The starting design was a 65-residue minibinder that sat across a β-sheet of an acetyltransferase from an unclassified Wolbachia.

Target: MNKNITFKALKEEHFLLLLKWLETPHVKLWWDADINWTPELIEKKYSNYVKGFKRLKLETQIIEKPMHAFIINCDGVDIGYIQYYNKHDFPPVLL

Starting design: SEEEELEEILKKAIKELLEFPSKFSEEEIRKFFRKLLKEAGEYFRIKFAPETETGKFLVFKSDDN

Predicted complex (target, then binder):
Amino acid sequence: MNKNITFKALKEEHFLLLLKWLETPHVKLWWDADINWTPELIEKKYSNYVKGFKRLKLETQIIEKPMHAFIINCDGVDIGYIQYYNKHDFPPVLL
Amino acid sequence: SEEEELEEILKKAIKELLEFPSKFSEEEIRKFFRKLLKEAGEYFRIKFAPETETGKFLVFKSDDN
Repeated sequence: MNKNITFKALKEEHFLLLLKWLETPHVKLWWDADINWTPELIEKKYSNYVKGFKRLKLETQIIEKPMHAFIINCDGVDIGYIQYYNKHDFPPVLL
Repeated sequence: SEEEELEEILKKAIKELLEFPSKFSEEEIRKFFRKLLKEAGEYFRIKFAPETETGKFLVFKSDDN
């Protein structure tokens, strides 16, 4: 009845759990359908999120701005993932 | 801060989803989060996926495209 929801900072110890979740078929369909995740690819992408930033390479520059990434925890059980960043920190891709 | 306010709103919404799973159809849940993310998505790009008691994840994305 009274569930306690917390957001735990994403850490490297969560990468295998995240891999399992992102390769779950109904999650994969909507999240990253064209990627076959491996532990190496998870680490490559999400290690920056653990450090608190999103990095975007453009033709003439690299942008690094805050990324907020968490594990959703309910009553001590990790049940999901959430991320967000400020829209204005990155240029629009499709103006 | 706007970040702390967003996080509290999302925690409360996820809490309500998980406390009353038989009360809402999946369509009703998606409509609720779509409205919430429309308001928050003016400032933040948000993506999240909570697992329900049946073991199914519901995937939500704020998206301008």

The binder's first helix lay on the sheet, with E7, L10 and I14 covering a patch formed by target I5, F7, F70, I72, I82 and Y84. Its first strand paired, backbone to backbone, with target I79 through Y85, and its second strand brought F57 and V59 against the target's helical region from W21 to W31. All structures and binding effects here were computed, not measured, and may be mistaken.

The first candidate, L6K with F57H, appeared to compromise predicted binding severely, and no reliable pose emerged. Binder L6 had rested on target Y84, and binder F57 against target W21, H26 and V27. Both swaps put polar groups into largely hydrophobic contacts, so either could have been responsible. The starting sequence remained the working design.

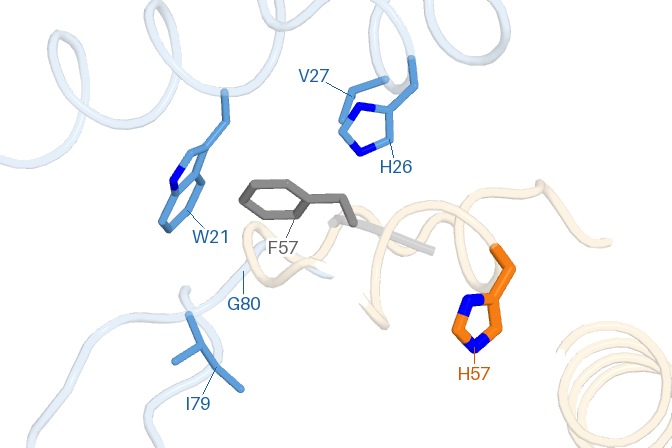
F57H, laid onto the earlier design's pose, with the old side chain in gray, the new one in orange, and target W21, H26, V27, I79 and G80 in blue. Each close-up shows one of several predicted models, with close polar atoms joined by dashes; the description keeps to bonds found in a majority of the models.

The L10Y and R45M candidate performed far worse in the prediction than the working design, and it too could not be placed with confidence. Binder L10 had nestled against target F7 and I82, where a tyrosine may have been too bulky. Binder R45 had lain along target Y85 and K87, making a side-chain hydrogen bond to Y85 that methionine would be unlikely to replace.

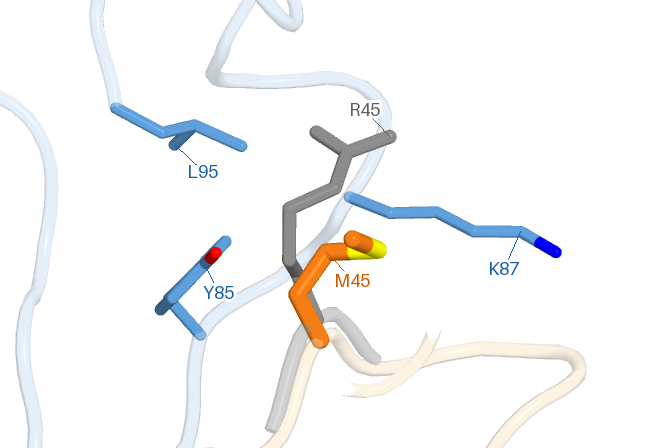
R45M beside target Y85, K87 and L95.

The T52V candidate, set against the working design, was a stronger predicted binder. Neither threonine nor valine at this first-strand position held a steady contact with the target, and binder K56 eased away from target H26, so the contacts did not explain the gain. Valine suits β-strands and may have steadied the binder's own fold. T52V was carried forward.

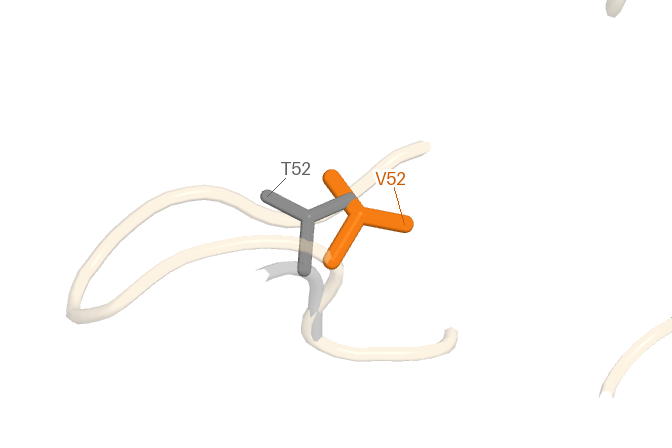
T52V, with no target residue near enough to be drawn.

As for E7I with K56L, the binder ended up with much poorer predicted binding, and both swaps were dropped. Binder E7 had lain across target F7, F70 and Y84 and hydrogen-bonded to the tyrosine. Isoleucine still touched F7 and Y84 but gave up F70 and the hydrogen bond, while binder E19, farther along the helix, lost target M1 and N2. Binder K56 had only grazed target H26, and leucine found no steady partner, which made position 7 the likelier cause.

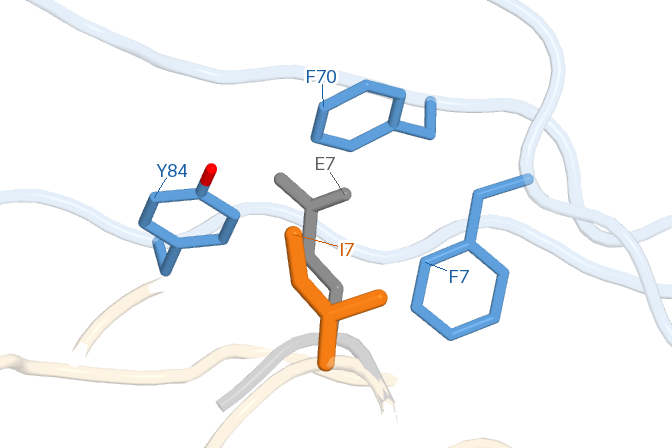
E7I among target F7, F70 and Y84.

Relative to the working design, L18M with P50A was predicted to favor complex formation. Methionine kept the leucine's contacts with target K3 and C74 and also reached I79, plausibly because it is longer and more flexible. Binder position 50 only brushed target I72, I79 and G80, whether proline or alanine, though removing a proline could have relaxed the strand. The binder's second helix also engaged, with E26 hydrogen-bonding to target H26 and R30 leaning on target W30, while a few contacts lapsed, including that of binder F57 with H26. Neither swap could be credited alone, and both joined T52V in the working design.

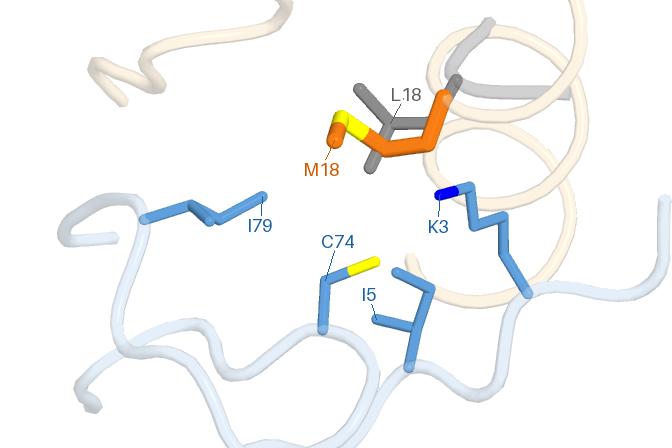
L18M beside target K3, I5, C74 and I79.

R45G with A49S appeared to weaken modelled binding sharply, leaving no trustworthy pose. Both positions belonged to the binder's pairing strand, opposite target Y85 and Y81 respectively. Glycine removed the side chain that had covered target Y85 and K87 and probably loosened the strand, while serine added a hydroxyl where alanine had met target V27 and W31. The pair was discarded.

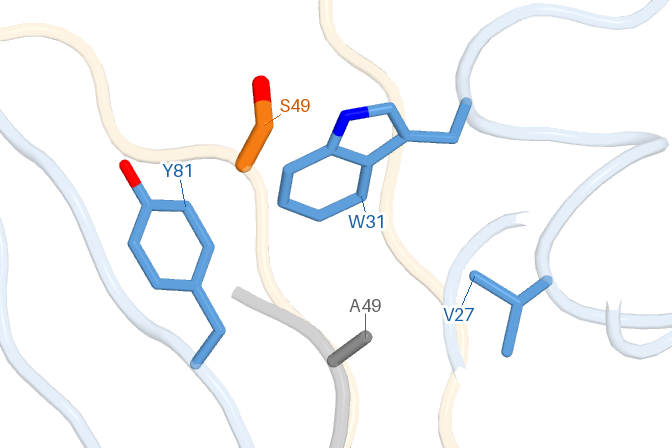
A49S, laid onto the earlier design's pose, with target V27, W31 and Y81.

The candidate combining A49S with F57P was predicted to perform worse than the working design and was set aside. Serine held the backbone bond to target Y81 but lost the packing against V27 and W31. Proline still touched target T24 and V27, and its backbone hydrogen-bonded to H26, but it did not reach W21 as the phenyl ring had. Thinner hydrophobic cover over this region may have outweighed new contacts such as a hydrogen bond from binder E51 to target W21.

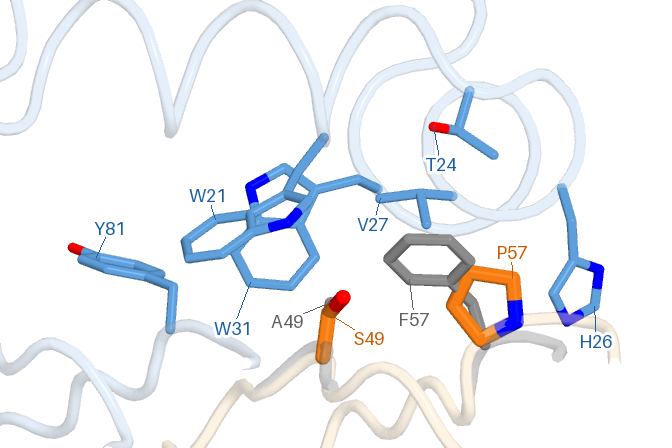
A49S and F57P with target W21, T24, H26, V27, W31 and Y81.

With K47E and A49S, the next candidate was computed to be about as good a binder as the working design, which stayed unchanged. Glutamate preserved the contact with target W31 and the backbone pairing with Q83, and added a side-chain hydrogen bond to Q83. This time the serine stayed against W31, though not V27. Its tolerance here suggested that R45G and F57P had been the main liabilities in the two preceding candidates.

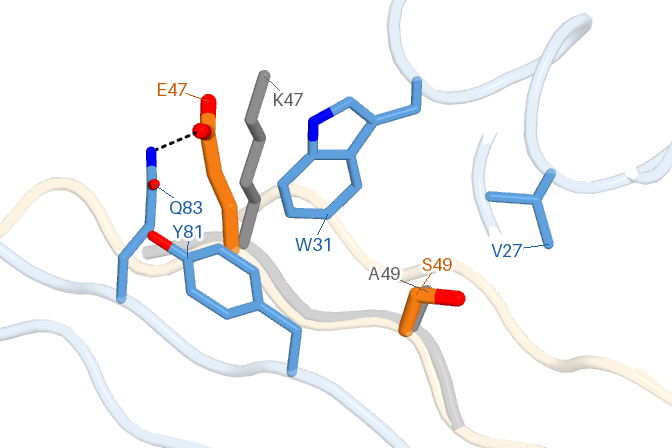
A49S and K47E with target V27, W31, Y81 and Q83.

As for F48V with D64E, the binder was expected to bind about as well as before, and neither swap was kept. Valine still met target I82, so that contact apparently did not need a ring. In the binder's tail, E64 reached target W30, where aspartate had made no lasting contact. Meanwhile binder R45 lost its side-chain hydrogen bond to target Y85 and binder F57 left target W21, so small gains and losses may have cancelled.

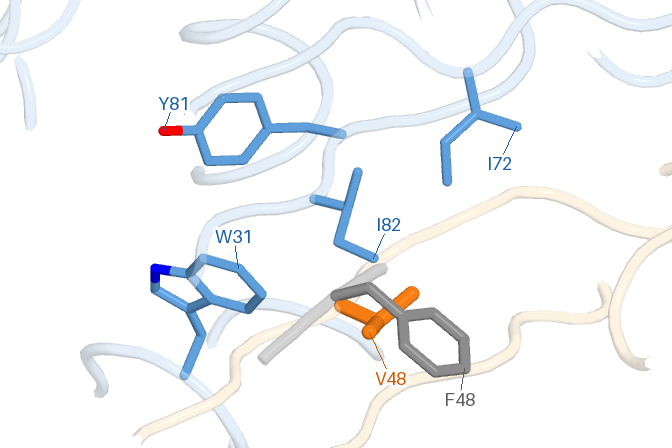
F48V near target W31, I72, Y81 and I82.

On its own, I14H seemed to strongly disfavor formation of the modelled complex and was rejected. The isoleucine had sat in a hydrophobic cluster with target I5, F7 and I72. Histidine left all three and hydrogen-bonded to target Y84 instead, while binder E3 lost its contact with that tyrosine and binder E7 its hydrogen bond. The likely reading was that the cluster could not accommodate a polar ring and the helix shifted.

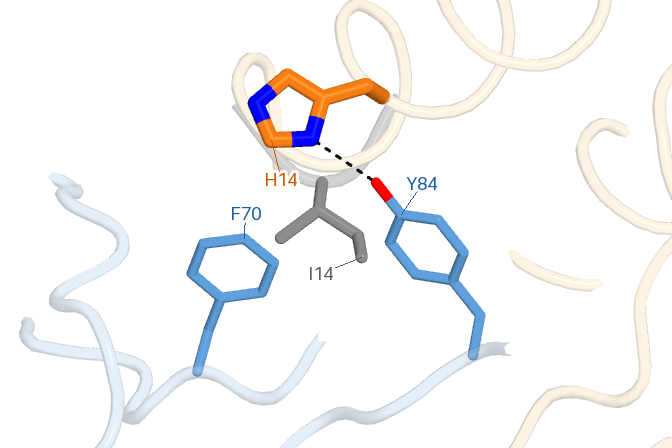
I14H, with the old binder laid onto the new pose, beside target F70 and Y84.

E7R with Y43G appeared neutral for predicted binding and was not adopted. Despite the reversed charge, arginine lay on target F7 and F70 and hydrogen-bonded to Y84, much as glutamate had. That hinted that a long side chain with a polar tip mattered more than the sign of its charge. Binder position 43 held target K87 through its backbone, which glycine did too.

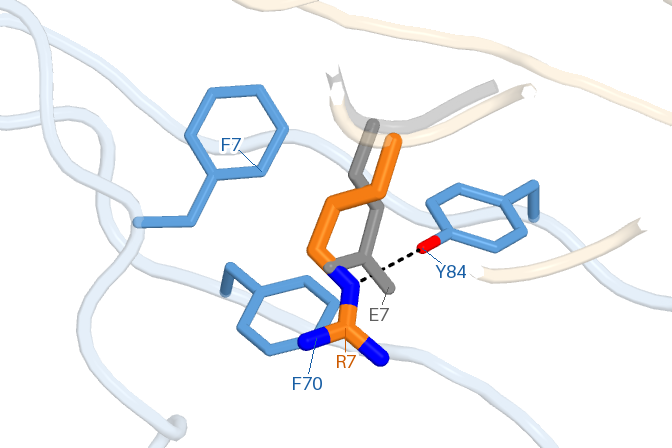
E7R among target F7, F70 and Y84.

The I46V and K47E candidate performed on par with the working design in the prediction and did not replace it. Valine stayed on target Y84 and also touched I82, while glutamate remained against target W31 and hydrogen-bonded to Q83 and Y85. These extra contacts brought no evident benefit, perhaps because backbone pairing already secured this stretch.

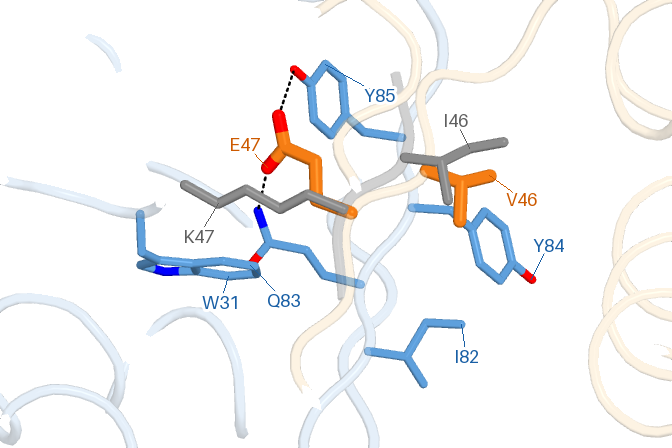
K47E and I46V with target W31, I82, Q83, Y84 and Y85.

I46V alone gave a predicted binder equivalent to the working design and was likewise left out. Valine again met target I82 and Y84, and the backbone hydrogen bond to target K87 passed from binder G41 to E42. One β-branched hydrophobic residue apparently served as well as the other.

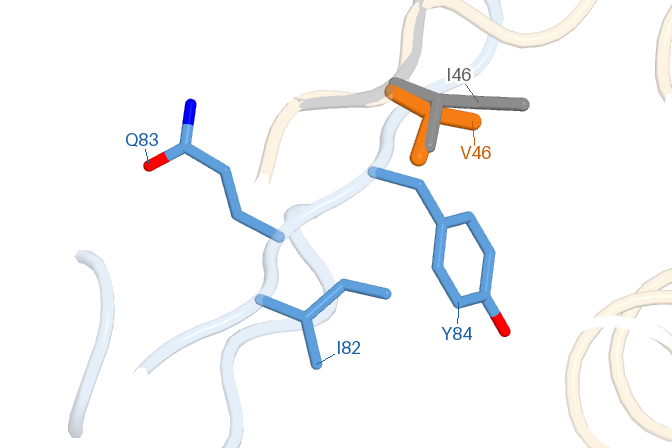
I46V beside target I82, Q83 and Y84.

With E7F and E26T, predicted binding ended up far worse, and the working design stood. The new phenylalanine touched target F7 and F70 but lost Y84, and binder I14 came away from target I5 and F7. Threonine at binder position 26 lost both the packing and the hydrogen bond with target H26. Either swap could have hurt, although this was the second poor candidate in which position 7 could no longer hydrogen-bond to Y84.

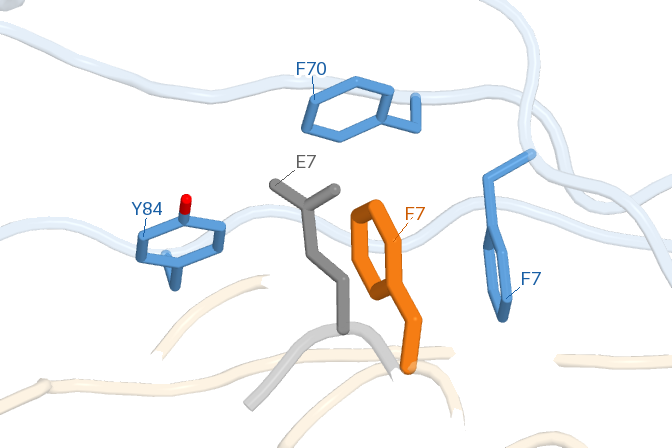
E7F among target F7, F70 and Y84.

By itself, K47E seemed to leave computed complex formation unaffected and was not retained. Glutamate kept target W31 and the backbone pairing with Q83, and traded packing against Q83 for a hydrogen bond. Lysine and glutamate both have a methylene stretch that can lie on a tryptophan, which may be why either charge was acceptable.

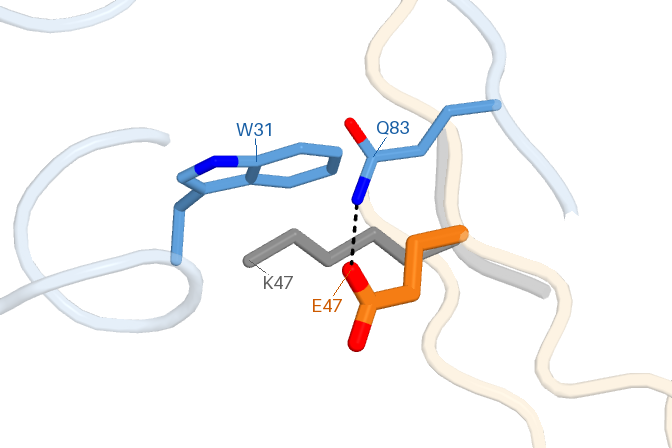
K47E beside target W31 and Q83.

F44Y with I46V appeared to make no real difference to predicted binding, so neither was taken up. Tyrosine lay against target Y84 and N86 just as phenylalanine had, with no hydrogen bond to the target from its hydroxyl. Valine once more touched target I82 and Y84, so both conservative swaps largely preserved the strand's packing.

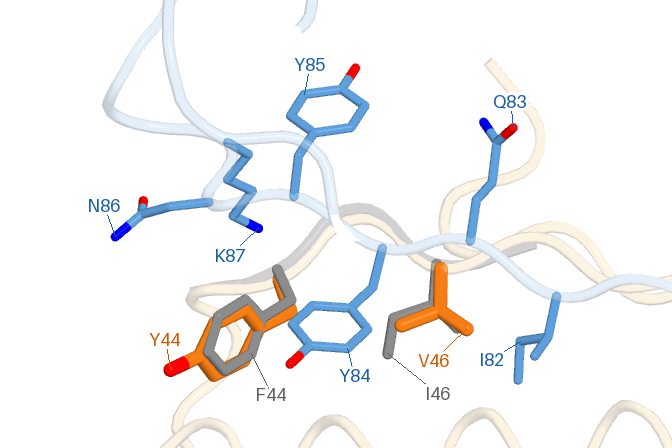
F44Y and I46V along target I82, Q83, Y84, Y85, N86 and K87.

The best design overall carried L18M, P50A and T52V. It was predicted to bind far better than the starting design, and its interface was modelled with confidence.

Final design: SEEEELEEILKKAIKELMEFPSKFSEEEIRKFFRKLLKEAGEYFRIKFAAEVETGKFLVFKSDDN

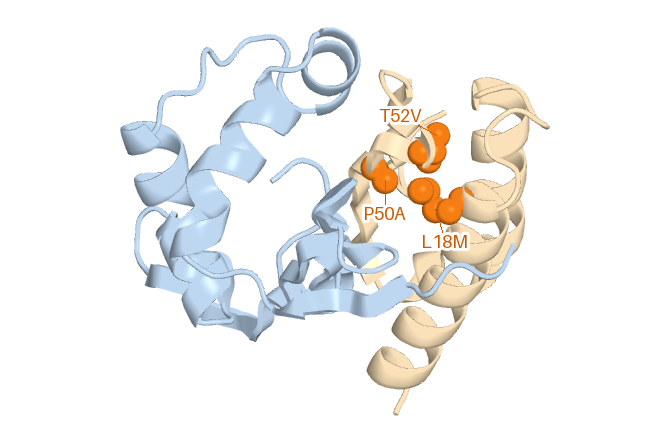
The whole final complex, with the target in pale blue, the binder in pale orange, and the side chains that differ from the start as orange spheres.

Taken together, the predictions favored a binder that covered the target's sheet with a helix and extended it with a strand. On the helix, they favored aliphatic residues at 10 and 14 against target I5, F7, I72 and I82, and a long polar residue of either charge at 7, able to hydrogen-bond to target Y84. Methionine at 18, reaching target I79, was favored jointly with alanine at 50, and valine at 52 helped without any steady contact.

Along the binder's strand, the predictions favored unbroken backbone pairing, with arginine retained at 45 over target Y85. They accepted either aromatic residue tried at 44, valine at 46 or 48, and either charge at 47. Over the target's helical region, the favored design kept binder F57 against target W21 and V27, and binder E26 on target H26.

The clearest thing to avoid was a polar ring at binder position 14. Hydrophobic residues at 7, lysine at 6, tyrosine at 10, and the loss of binder E26, R45 or F57 also appeared in weaker predicted binders, but only in paired swaps, so their individual costs remained uncertain.